The binder, an antibody Fv, covered a patch of loops and short stretches of strand on a biotin/lipoyl-containing protein from Phytoplasma. That surface mixed acidic and polar side chains with hydrophobic ones and exposed backbone. All structures and outcomes here were computed, and no affinity measurement supports them.

Target sequence: MVELRFTDIGEGVNEGEITRIFYTEGKEVNEGVDLIEVETDKATVPISSPITGKIIKIFVKEGDKVEVGDLLLTIE

Starting design: VH: QVQLVESGGGVVQPGRSLRLSCAASGFTFSDHRMHWIRQSPGKGLEWVAIILFRTNREYYADSVKGRFTISRDNSKNTLYLQMNSLRAEDTAVYYCAKNAQTIFGSYVRMDVWGQGTTVTVSS VL: DIQMTQSPSTLSTSVGDRVTITCRASQSINSYLAWYQQKPGKAPKLLIYKASTLQSGVPSRFSGSGSGTEFTLTISSLQPDDFATYYCQQLSSGYTFGQGTKLEIK

Predicted structure:
């Protein structure tokens, strides 16, 4: 099981807001597809799947505020 | 200019093995995901396998899992497909394809294809 | 598996015509759809990726639209070089191709 967390995008960003979640629990996705879009004070950035697998659980909703390190979803 | 050249196709009997090669040039081979795709009159275009470049993870179509192995040799700029336990339904033209890179990361799109090599599995 | 269905299977058309080809997915693929052109004896050539983004070097008469389950490829004014077979491909889960649409000279 792979955990997808909000990570530092290389610009000193500490927090963001979930603007879109592109898939639902139970969907199988290819590595590299965008799963979540996060808006920060620097940019709106997609967070892509690191593996080909099934989305097991999504821990956030559109509109949620998140900080670096927060768990967004799990893929298996 | 980016170029992919497949080789190793031929006529083989069912149950036998064959190894395909894909020679790459004109780009930094080690930085790209690579695919195999096949095309037959009966099934059209069918994706076969992908190999990633950072993790070396391999993913396969269900129709070939356990029989085919994708691999790469970055020192030779070469992609391989080992095909074992071949069946009549594996008869196809086999293409390799390069995955494009994007400014902001990898995105799966098969932007350059080779010309193909023909595999025929028949008695 | 996600199934991709193209229509029509064959289209007879003339130079200068506006051509529209459709592709339907059995479940949502968001915008993870590509279009390819293939001429006899040649490998497929990527035209459009992410549903609507034109690949570098592809003429602007080609365009793509759609999201979710329904997608279109449009050729605004058909040229002689455009007679070929066209394929869609989903890249959301697996890498499934449509069955193809052959454009023929009327």
């Amino acid at each position: 099981m792979v955990e997808l967390r909000f990570t530092d995008i290389g610009e000193g960003v500490n927090e963001g807001e979930i603007t879109r979640i592109f898939y639902t629990e139970g969907k199988e996705v290819n590595e590299g597809v965008d799963l979540i879009e996060v808006e920060t004070d620097k940019a709106t950035v997609p967070i892509s799947s690191p593996i080909t697998g099934k989305i097991i659980k999504i821990f956030v909703k559109e509109g949620d505020k998140v900080e670096v390190g927060d768990l967004l979803l799990t893929i298996e | 200019q980016v170029q992919l050249v497949e080789s190793g196709g031929g006529v083989v009997q069912p149950g036998r093995s064959l190894r395909l090669s894909c020679a790459a040039s004109g780009f930094t081979f080690s930085d790209h995901r690579m695919h195999w795709i096949r095309q037959s009159p009966g099934k059209g275009l069918e994706w076969v396998a992908i190999i990633l470049f950072r993790t070396n993870r391999e993913y396969y179509a269900d129709s070939v899992k356990g029989r085919f192995t994708i691999s790469r040799d970055n020192s030779k700029n070469t992609l391989y497909l080992q095909m074992n336990s071949l069946r009549a339904e594996d008869t196809a033209v086999y293409y390799c394809a390069k995955n494009a890179q994007t400014i902001f990361g990898s995105y799966v799109r098969m932007d350059v294809w080779g010309q193909g090599t023909t595999v025929t599995v028949s008695s | 598996d996600i199934q991709m269905t193209q229509s029509p299977s064959t289209l007879s058309t003339s130079v200068g015509d506006r051509v529209t080809i459709t592709c339907r997915a059995s479940q949502s693929i968001n915008s993870y759809l590509a279009w390819y052109q293939q001429k006899p004896g040649k490998a497929p050539k990527l035209l459009i990726y992410k549903a609507s983004t034109l690949q570098s070097g592809v003429p602007s008469r080609f365009s793509g639209s759609g999201s979710g389950t329904e997608f279109t490829l449009t050729i605004s004014s058909l040229q002689p070089d455009d007679f070929a077979t066209y394929y869609c491909q989903q890249l959301s889960s697996g890498y499934t191709f449509g069955q193809g649409t052959k454009l023929e000279i009327k």

Binder residues are marked HC (heavy chain) or LC (light chain) and numbered sequentially along each chain, without an antibody numbering scheme. Each round was compared with the parent, the best design up to that point.

## Round 1: HC 33

Asparagine in place of HC Arg33, in CDR-H1, was modeled first, and it appeared to enhance binding. The arginine had formed a salt bridge with the target's Glu31, whereas asparagine offered it a hydrogen bond. An exposed salt bridge pays for shedding water and immobilizing a long side chain, so the short amide may have engaged the same partner more cheaply. This design became the parent.

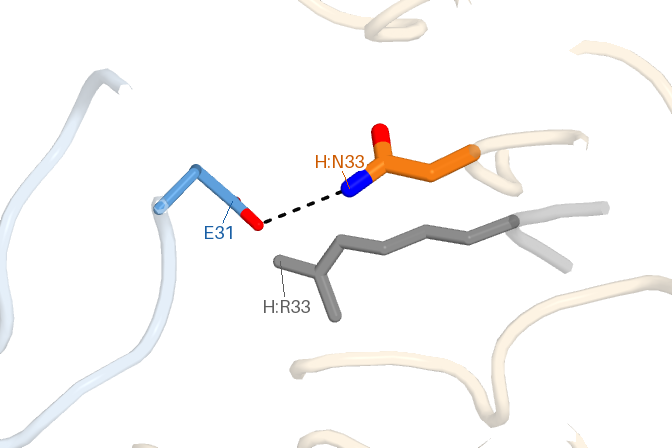
Asparagine in place of HC Arg33 beside target Glu31, with the old side chain gray, the new one orange and the target blue. Throughout, dashed lines are the polar contacts of just the one model drawn; the description keeps to bonds found in a majority of the models.

## Round 2: LC 95

Introducing tryptophan in place of LC Tyr95, in CDR-L3, brought a decline in predicted binding. The tyrosine had rested against the target's Asn30. The variant could not be placed reliably on the target, so no new contacts explained the loss, and the parent was kept.

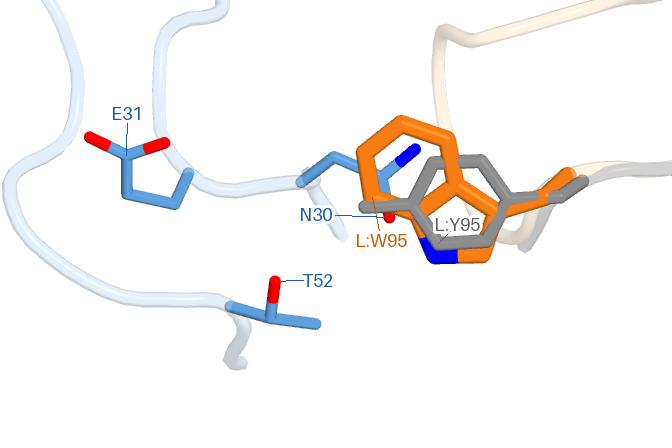
Tryptophan in place of LC Tyr95, with target Asn30, Glu31 and Thr52.

## Round 3: LC 30, 50, 92 and 94

The edits were tyrosine in place of both LC Asn30 and LC Ser92, and serine in place of both LC Lys50 and LC Gly94. The predicted hold on the target was far looser.

In the parent, LC Asn30 and LC Ser92 had hydrogen-bonded to target Tyr23, the backbones of LC Ser92 and LC Gly94 had bonded to target Asn30, and LC Lys50 had only grazed target Asp34. No dependable binding mode emerged for the variant, and no single edit could be blamed. All were discarded.

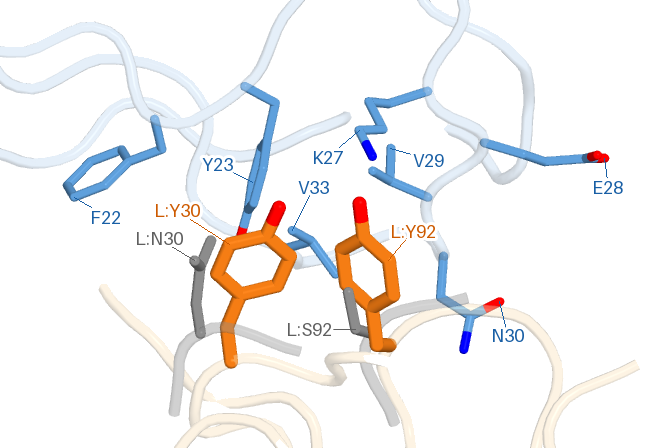
Tyrosine in place of LC Ser92 and LC Asn30, with target Phe22, Tyr23, Lys27 to Asn30, and Val33.

## Round 4: LC 93

Proline in place of LC Ser93 was worth a look because it severely impaired predicted binding. The serine had lain against target Glu28 and hydrogen-bonded to its backbone, while the variant's position was left uncertain. Proline has neither a hydroxyl nor a backbone NH, and it may also have distorted the part of CDR-L3 that held target Asn30. Serine stayed.

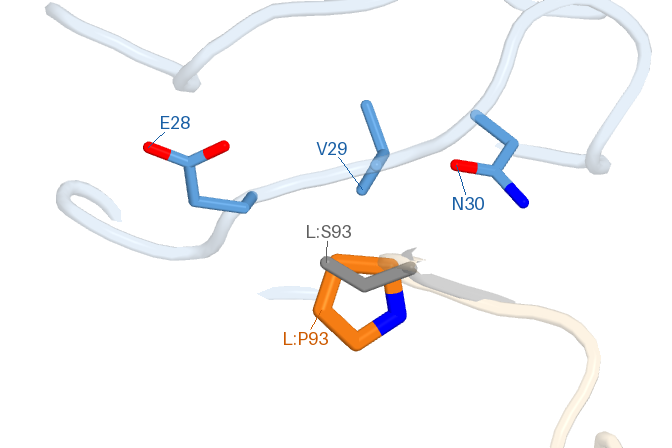
Proline in place of LC Ser93, with target Glu28, Val29 and Asn30.

## Round 5: LC 95

For aspartate in place of LC Tyr95, predicted binding was far lower. The ring that had met target Asn30 was gone, and no trustworthy complex was obtained. Aspartate offered little packing surface and brought negative charge toward an acidic patch, either of which could have hurt. The parent stood.

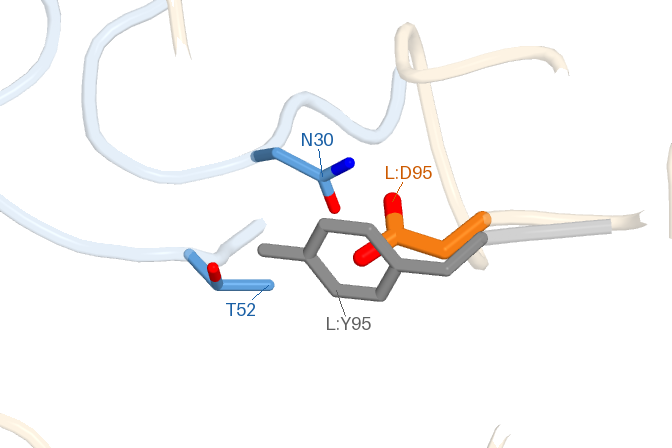
Aspartate in place of LC Tyr95, overlaid on the parent's pose, with target Asn30 and Thr52.

## Round 6: LC 92

Phenylalanine in place of LC Ser92 was modeled next, and it appeared to enhance binding greatly. The serine's hydrogen bond to target Tyr23 was lost, but the ring settled against the target's Tyr23, Lys27, Val29 and Val33. The backbone-to-backbone bond with target Asn30 survived.

An aromatic ring, valines and the hydrocarbon stem of a lysine make a good setting for phenylalanine, and covering them probably outweighed the polar contact. Tyrosine had occupied this position in round 3, but the accompanying edits obscured its own effect. Phenylalanine was carried forward.

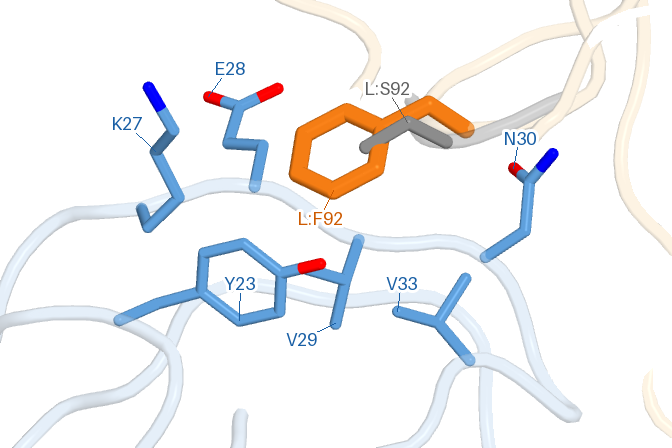
Phenylalanine in place of LC Ser92, with target Tyr23, Lys27 to Asn30, and Val33.

## Round 7: HC 108

Introducing arginine in place of HC Val108, in CDR-H3, gave no appreciable shift in predicted binding. Both side chains lay against target Gly32, and arginine added a salt bridge to target Glu31. The attraction may have been offset by the cost of ordering and desolvating the arginine. The parent kept its valine.

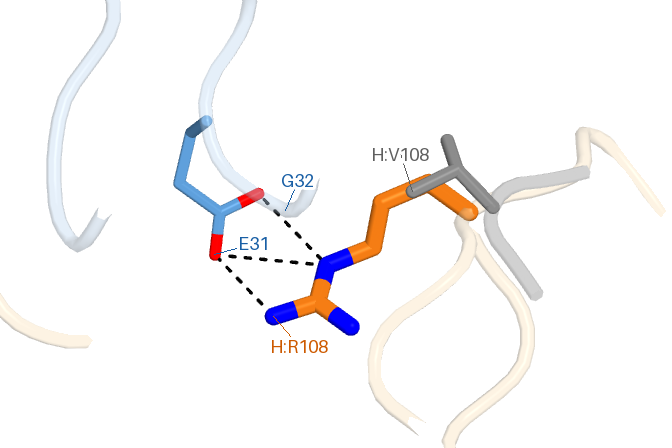
Arginine in place of HC Val108, with target Glu31 and Gly32.

## Round 8: LC 95

The edit was again tryptophan in place of LC Tyr95, and the predicted hold was tighter. The larger ring kept the contact with target Asn30 and extended to target Thr52.

The parent differed from that of round 2 only by LC Phe92. Perhaps that nearby ring steadied CDR-L3 on the target enough for tryptophan's extra surface to count. An edit's effect could thus depend on its background. This design became the parent.

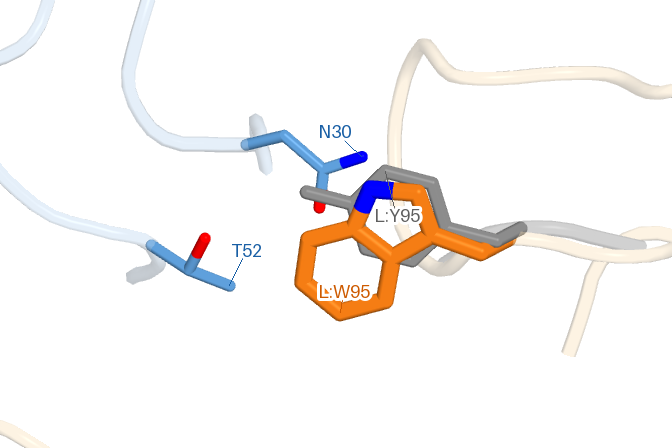
Tryptophan in place of LC Tyr95, with target Asn30 and Thr52.

## Round 9: HC 52

Isoleucine in place of HC Leu52, in CDR-H2, impaired predicted binding. Both isomers packed against target Glu31, so the contacts did not explain the difference. Isoleucine branches closer to the backbone and may have fitted less comfortably. Leucine was retained.

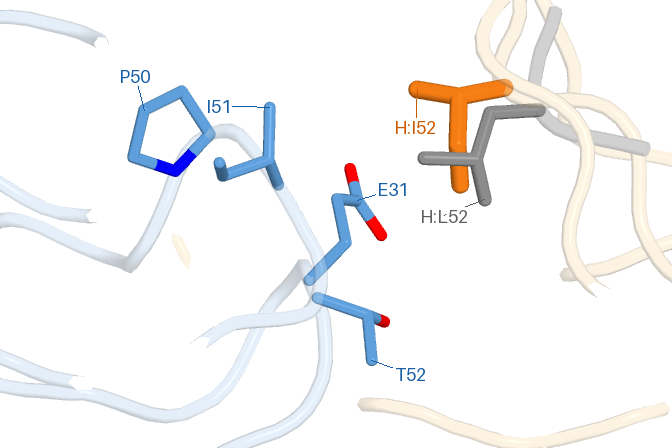
Isoleucine in place of HC Leu52, with target Glu31, Pro50, Ile51 and Thr52.

## Round 10: LC 95

For threonine in place of LC Trp95, predicted binding was much lower. Tryptophan had spanned target Asn30 and Thr52, and without it the binder found no convincing placement. Threonine is uncharged, so this result and the one with aspartate together pointed to a need for a broad ring. Tryptophan stayed.

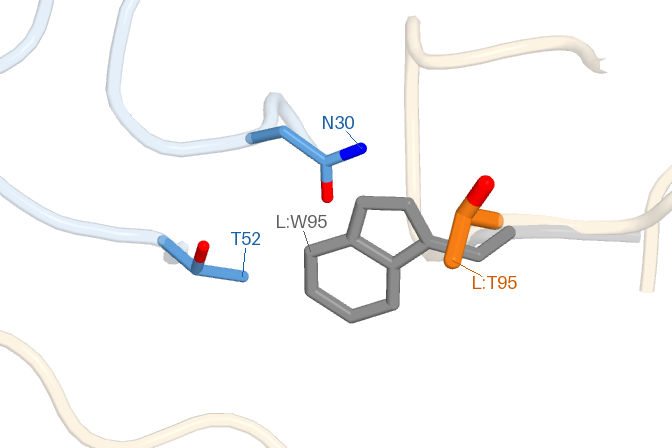
Threonine in place of LC Trp95, with target Asn30 and Thr52.

## Round 11: HC 100, 106 and 108, LC 31

Modeled together were threonine in place of HC Ala100, aspartate in place of HC Ser106, arginine in place of HC Val108 and aspartate in place of LC Ser31. They appeared to enhance binding.

HC Arg108 again bridged to target Glu31 while lying against target Gly32. HC Asp106 gave up the serine's packing and hydrogen bond to that glycine, and HC 100 and LC 31 had no lasting target contact before or after. Elsewhere, LC Ser93 regained packing against target Glu28. Arginine alone had made little difference on an earlier parent, and no edit could be credited individually. The whole set was carried forward.

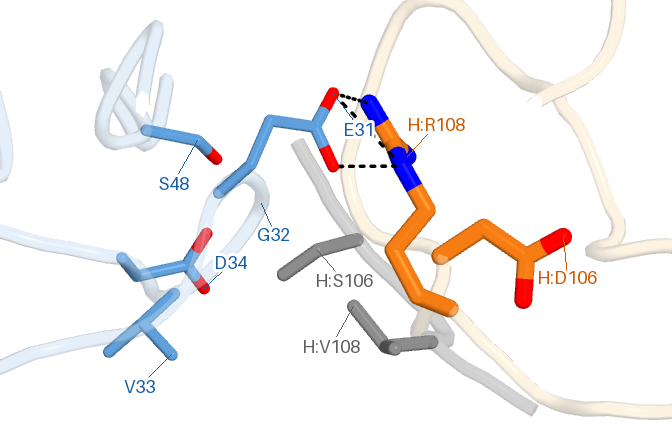
Arginine in place of HC Val108 and aspartate in place of HC Ser106, with target Glu31 to Asp34 and Ser48.

## Round 12: HC 58

Introducing lysine in place of HC Glu58, in CDR-H2, produced essentially no shift in predicted binding. Neither residue consistently touched the target, which probably explained why a charge reversal mattered so little. The parent was unchanged.

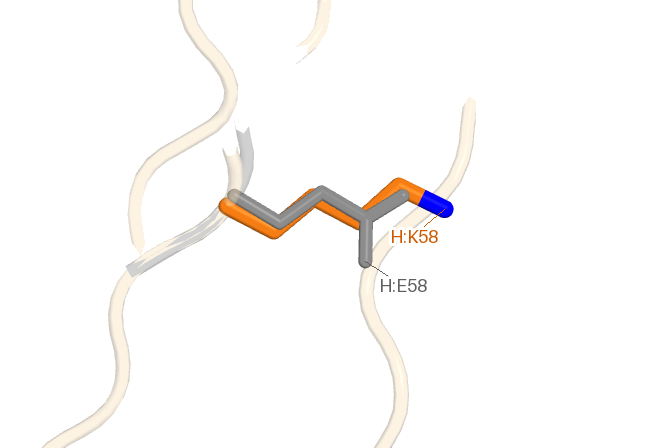
Lysine in place of HC Glu58, with no target residue near enough to draw.

## Round 13: HC 33, 59 and 104, LC 93

The edits were glutamate in place of HC Asn33, methionine in place of HC Tyr59, tryptophan in place of HC Phe104 and threonine in place of LC Ser93. The predicted hold was much looser.

The original residues had engaged the target's Glu31, Thr52, Ile9 and Glu28, respectively, and the variant yielded no reliable pose. The new glutamate may have repelled target Glu31, and methionine lacked the hydroxyl with which tyrosine could bond to the backbone of target Thr52. These effects could not be separated, and none of the edits was kept.

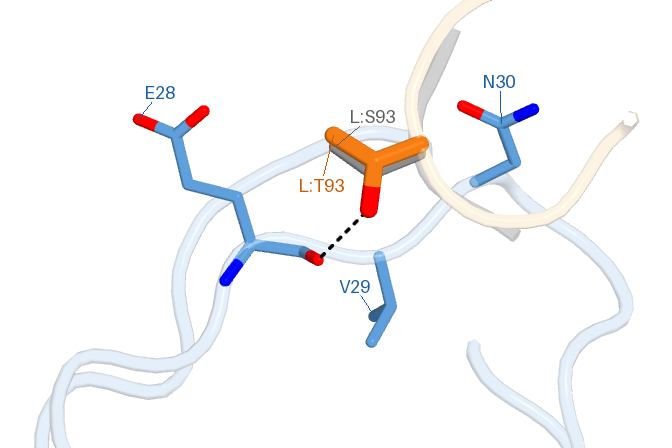
Threonine in place of LC Ser93, with target Glu28, Val29 and Asn30.

## Round 14: LC 30

Isoleucine in place of LC Asn30, in CDR-L1, impaired predicted binding. A hydrogen bond to target Tyr23 gave way to simple packing against it. Unlike the ring at LC 92, isoleucine reached no further target residues, and apparently gained too little to repay the lost bond. Asparagine remained.

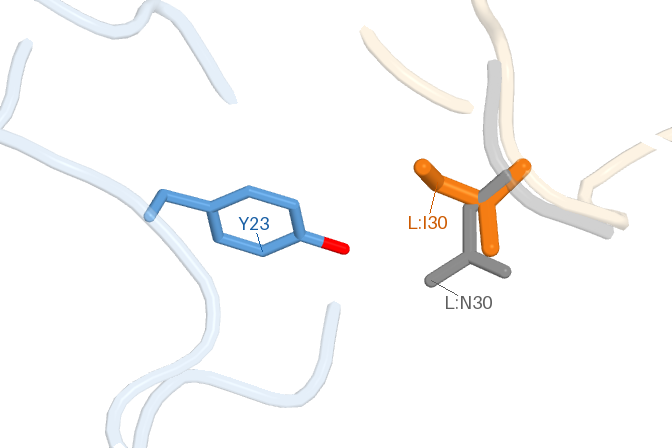
Isoleucine in place of LC Asn30, with target Tyr23.

## Round 15: HC 57, LC 32, 91 and 94

For aspartate in place of HC Arg57, glycine in place of LC Tyr32, valine in place of LC Leu91 and aspartate in place of LC Gly94, predicted binding was far lower.

HC Arg57 had leaned on target Ile51, and LC Tyr32 had covered target Val33 while bonding to the backbone of target Asp34. LC Leu91 and LC Gly94 had held target Asn30 through their backbones. The variant's placement was unresolved. Lost packing, added negative charge or an altered CDR-L3 could each have contributed, and the set was dropped.

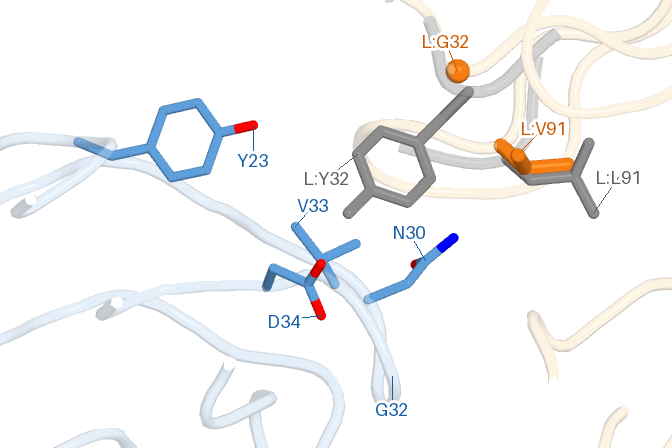
Valine in place of LC Leu91 and glycine in place of LC Tyr32, overlaid on the parent's pose, with target Tyr23, Asn30 and Gly32 to Asp34.

## Round 16: HC 31

Asparagine in place of HC Asp31, in CDR-H1, appeared to leave modeled binding about the same. Neither side chain made a persistent target contact. HC Phe104 picked up packing against target Pro46, without evident benefit, and the parent was retained.

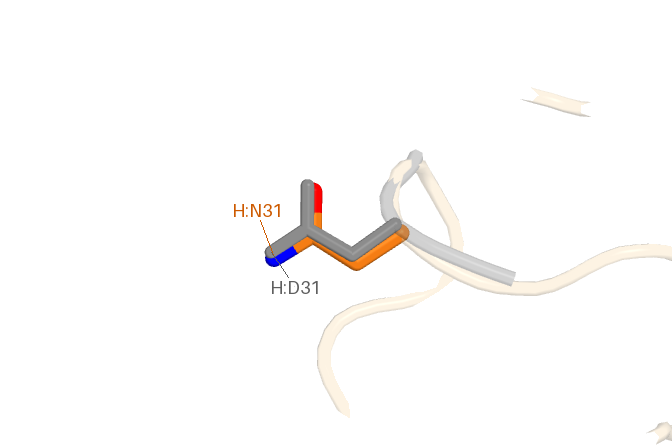
Asparagine in place of HC Asp31, with no target residue near enough to draw.

## What the target favored

The best design came from round 11. It differed from the start by HC Asn33, Thr100, Asp106 and Arg108 and by LC Asp31, Phe92 and Trp95. It was predicted to bind far better, with a confidently modeled interface.

Final design: VH: QVQLVESGGGVVQPGRSLRLSCAASGFTFSDHNMHWIRQSPGKGLEWVAIILFRTNREYYADSVKGRFTISRDNSKNTLYLQMNSLRAEDTAVYYCAKNTQTIFGDYRRMDVWGQGTTVTVSS VL: DIQMTQSPSTLSTSVGDRVTITCRASQSINDYLAWYQQKPGKAPKLLIYKASTLQSGVPSRFSGSGSGTEFTLTISSLQPDDFATYYCQQLFSGWTFGQGTKLEIK

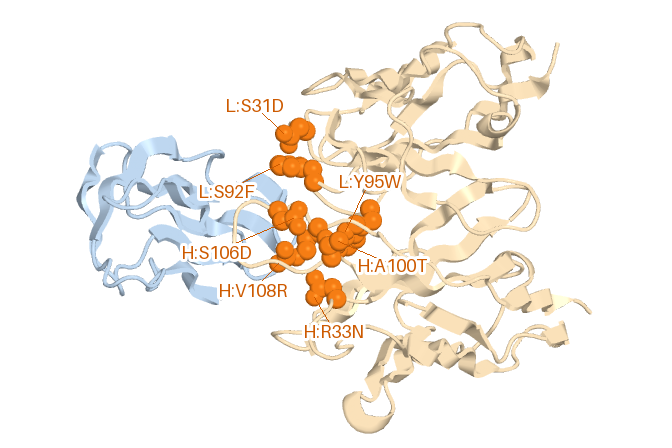
The whole final complex, with the target pale blue, the binder pale orange and side chains differing from the start as orange spheres.

The predictions favored a CDR-L3 that held target Asn30 through the backbones of LC 91, 92 and 94. Phenylalanine at LC 92, covering the hydrophobic surface around target Tyr23 and Val29, gave the largest gain. LC 95 needed a broad aromatic ring, with tryptophan preferred once that phenylalanine was present. Serine at LC 93 and asparagine at LC 30 supplied hydrogen bonds to target Glu28 and Tyr23.

Around target Glu31, the models favored asparagine at HC 33 and leucine at HC 52, and accommodated arginine at HC 108. LC Tyr32, HC Arg57, HC Tyr59 and HC Phe104 completed the interface, although none was tested alone.

The predictions argued against small polar residues at LC 95, proline at LC 93 and isoleucine at LC 30 or HC 52. Replacing several contacting residues at once usually fared badly, and changing charge away from the interface offered little on its own.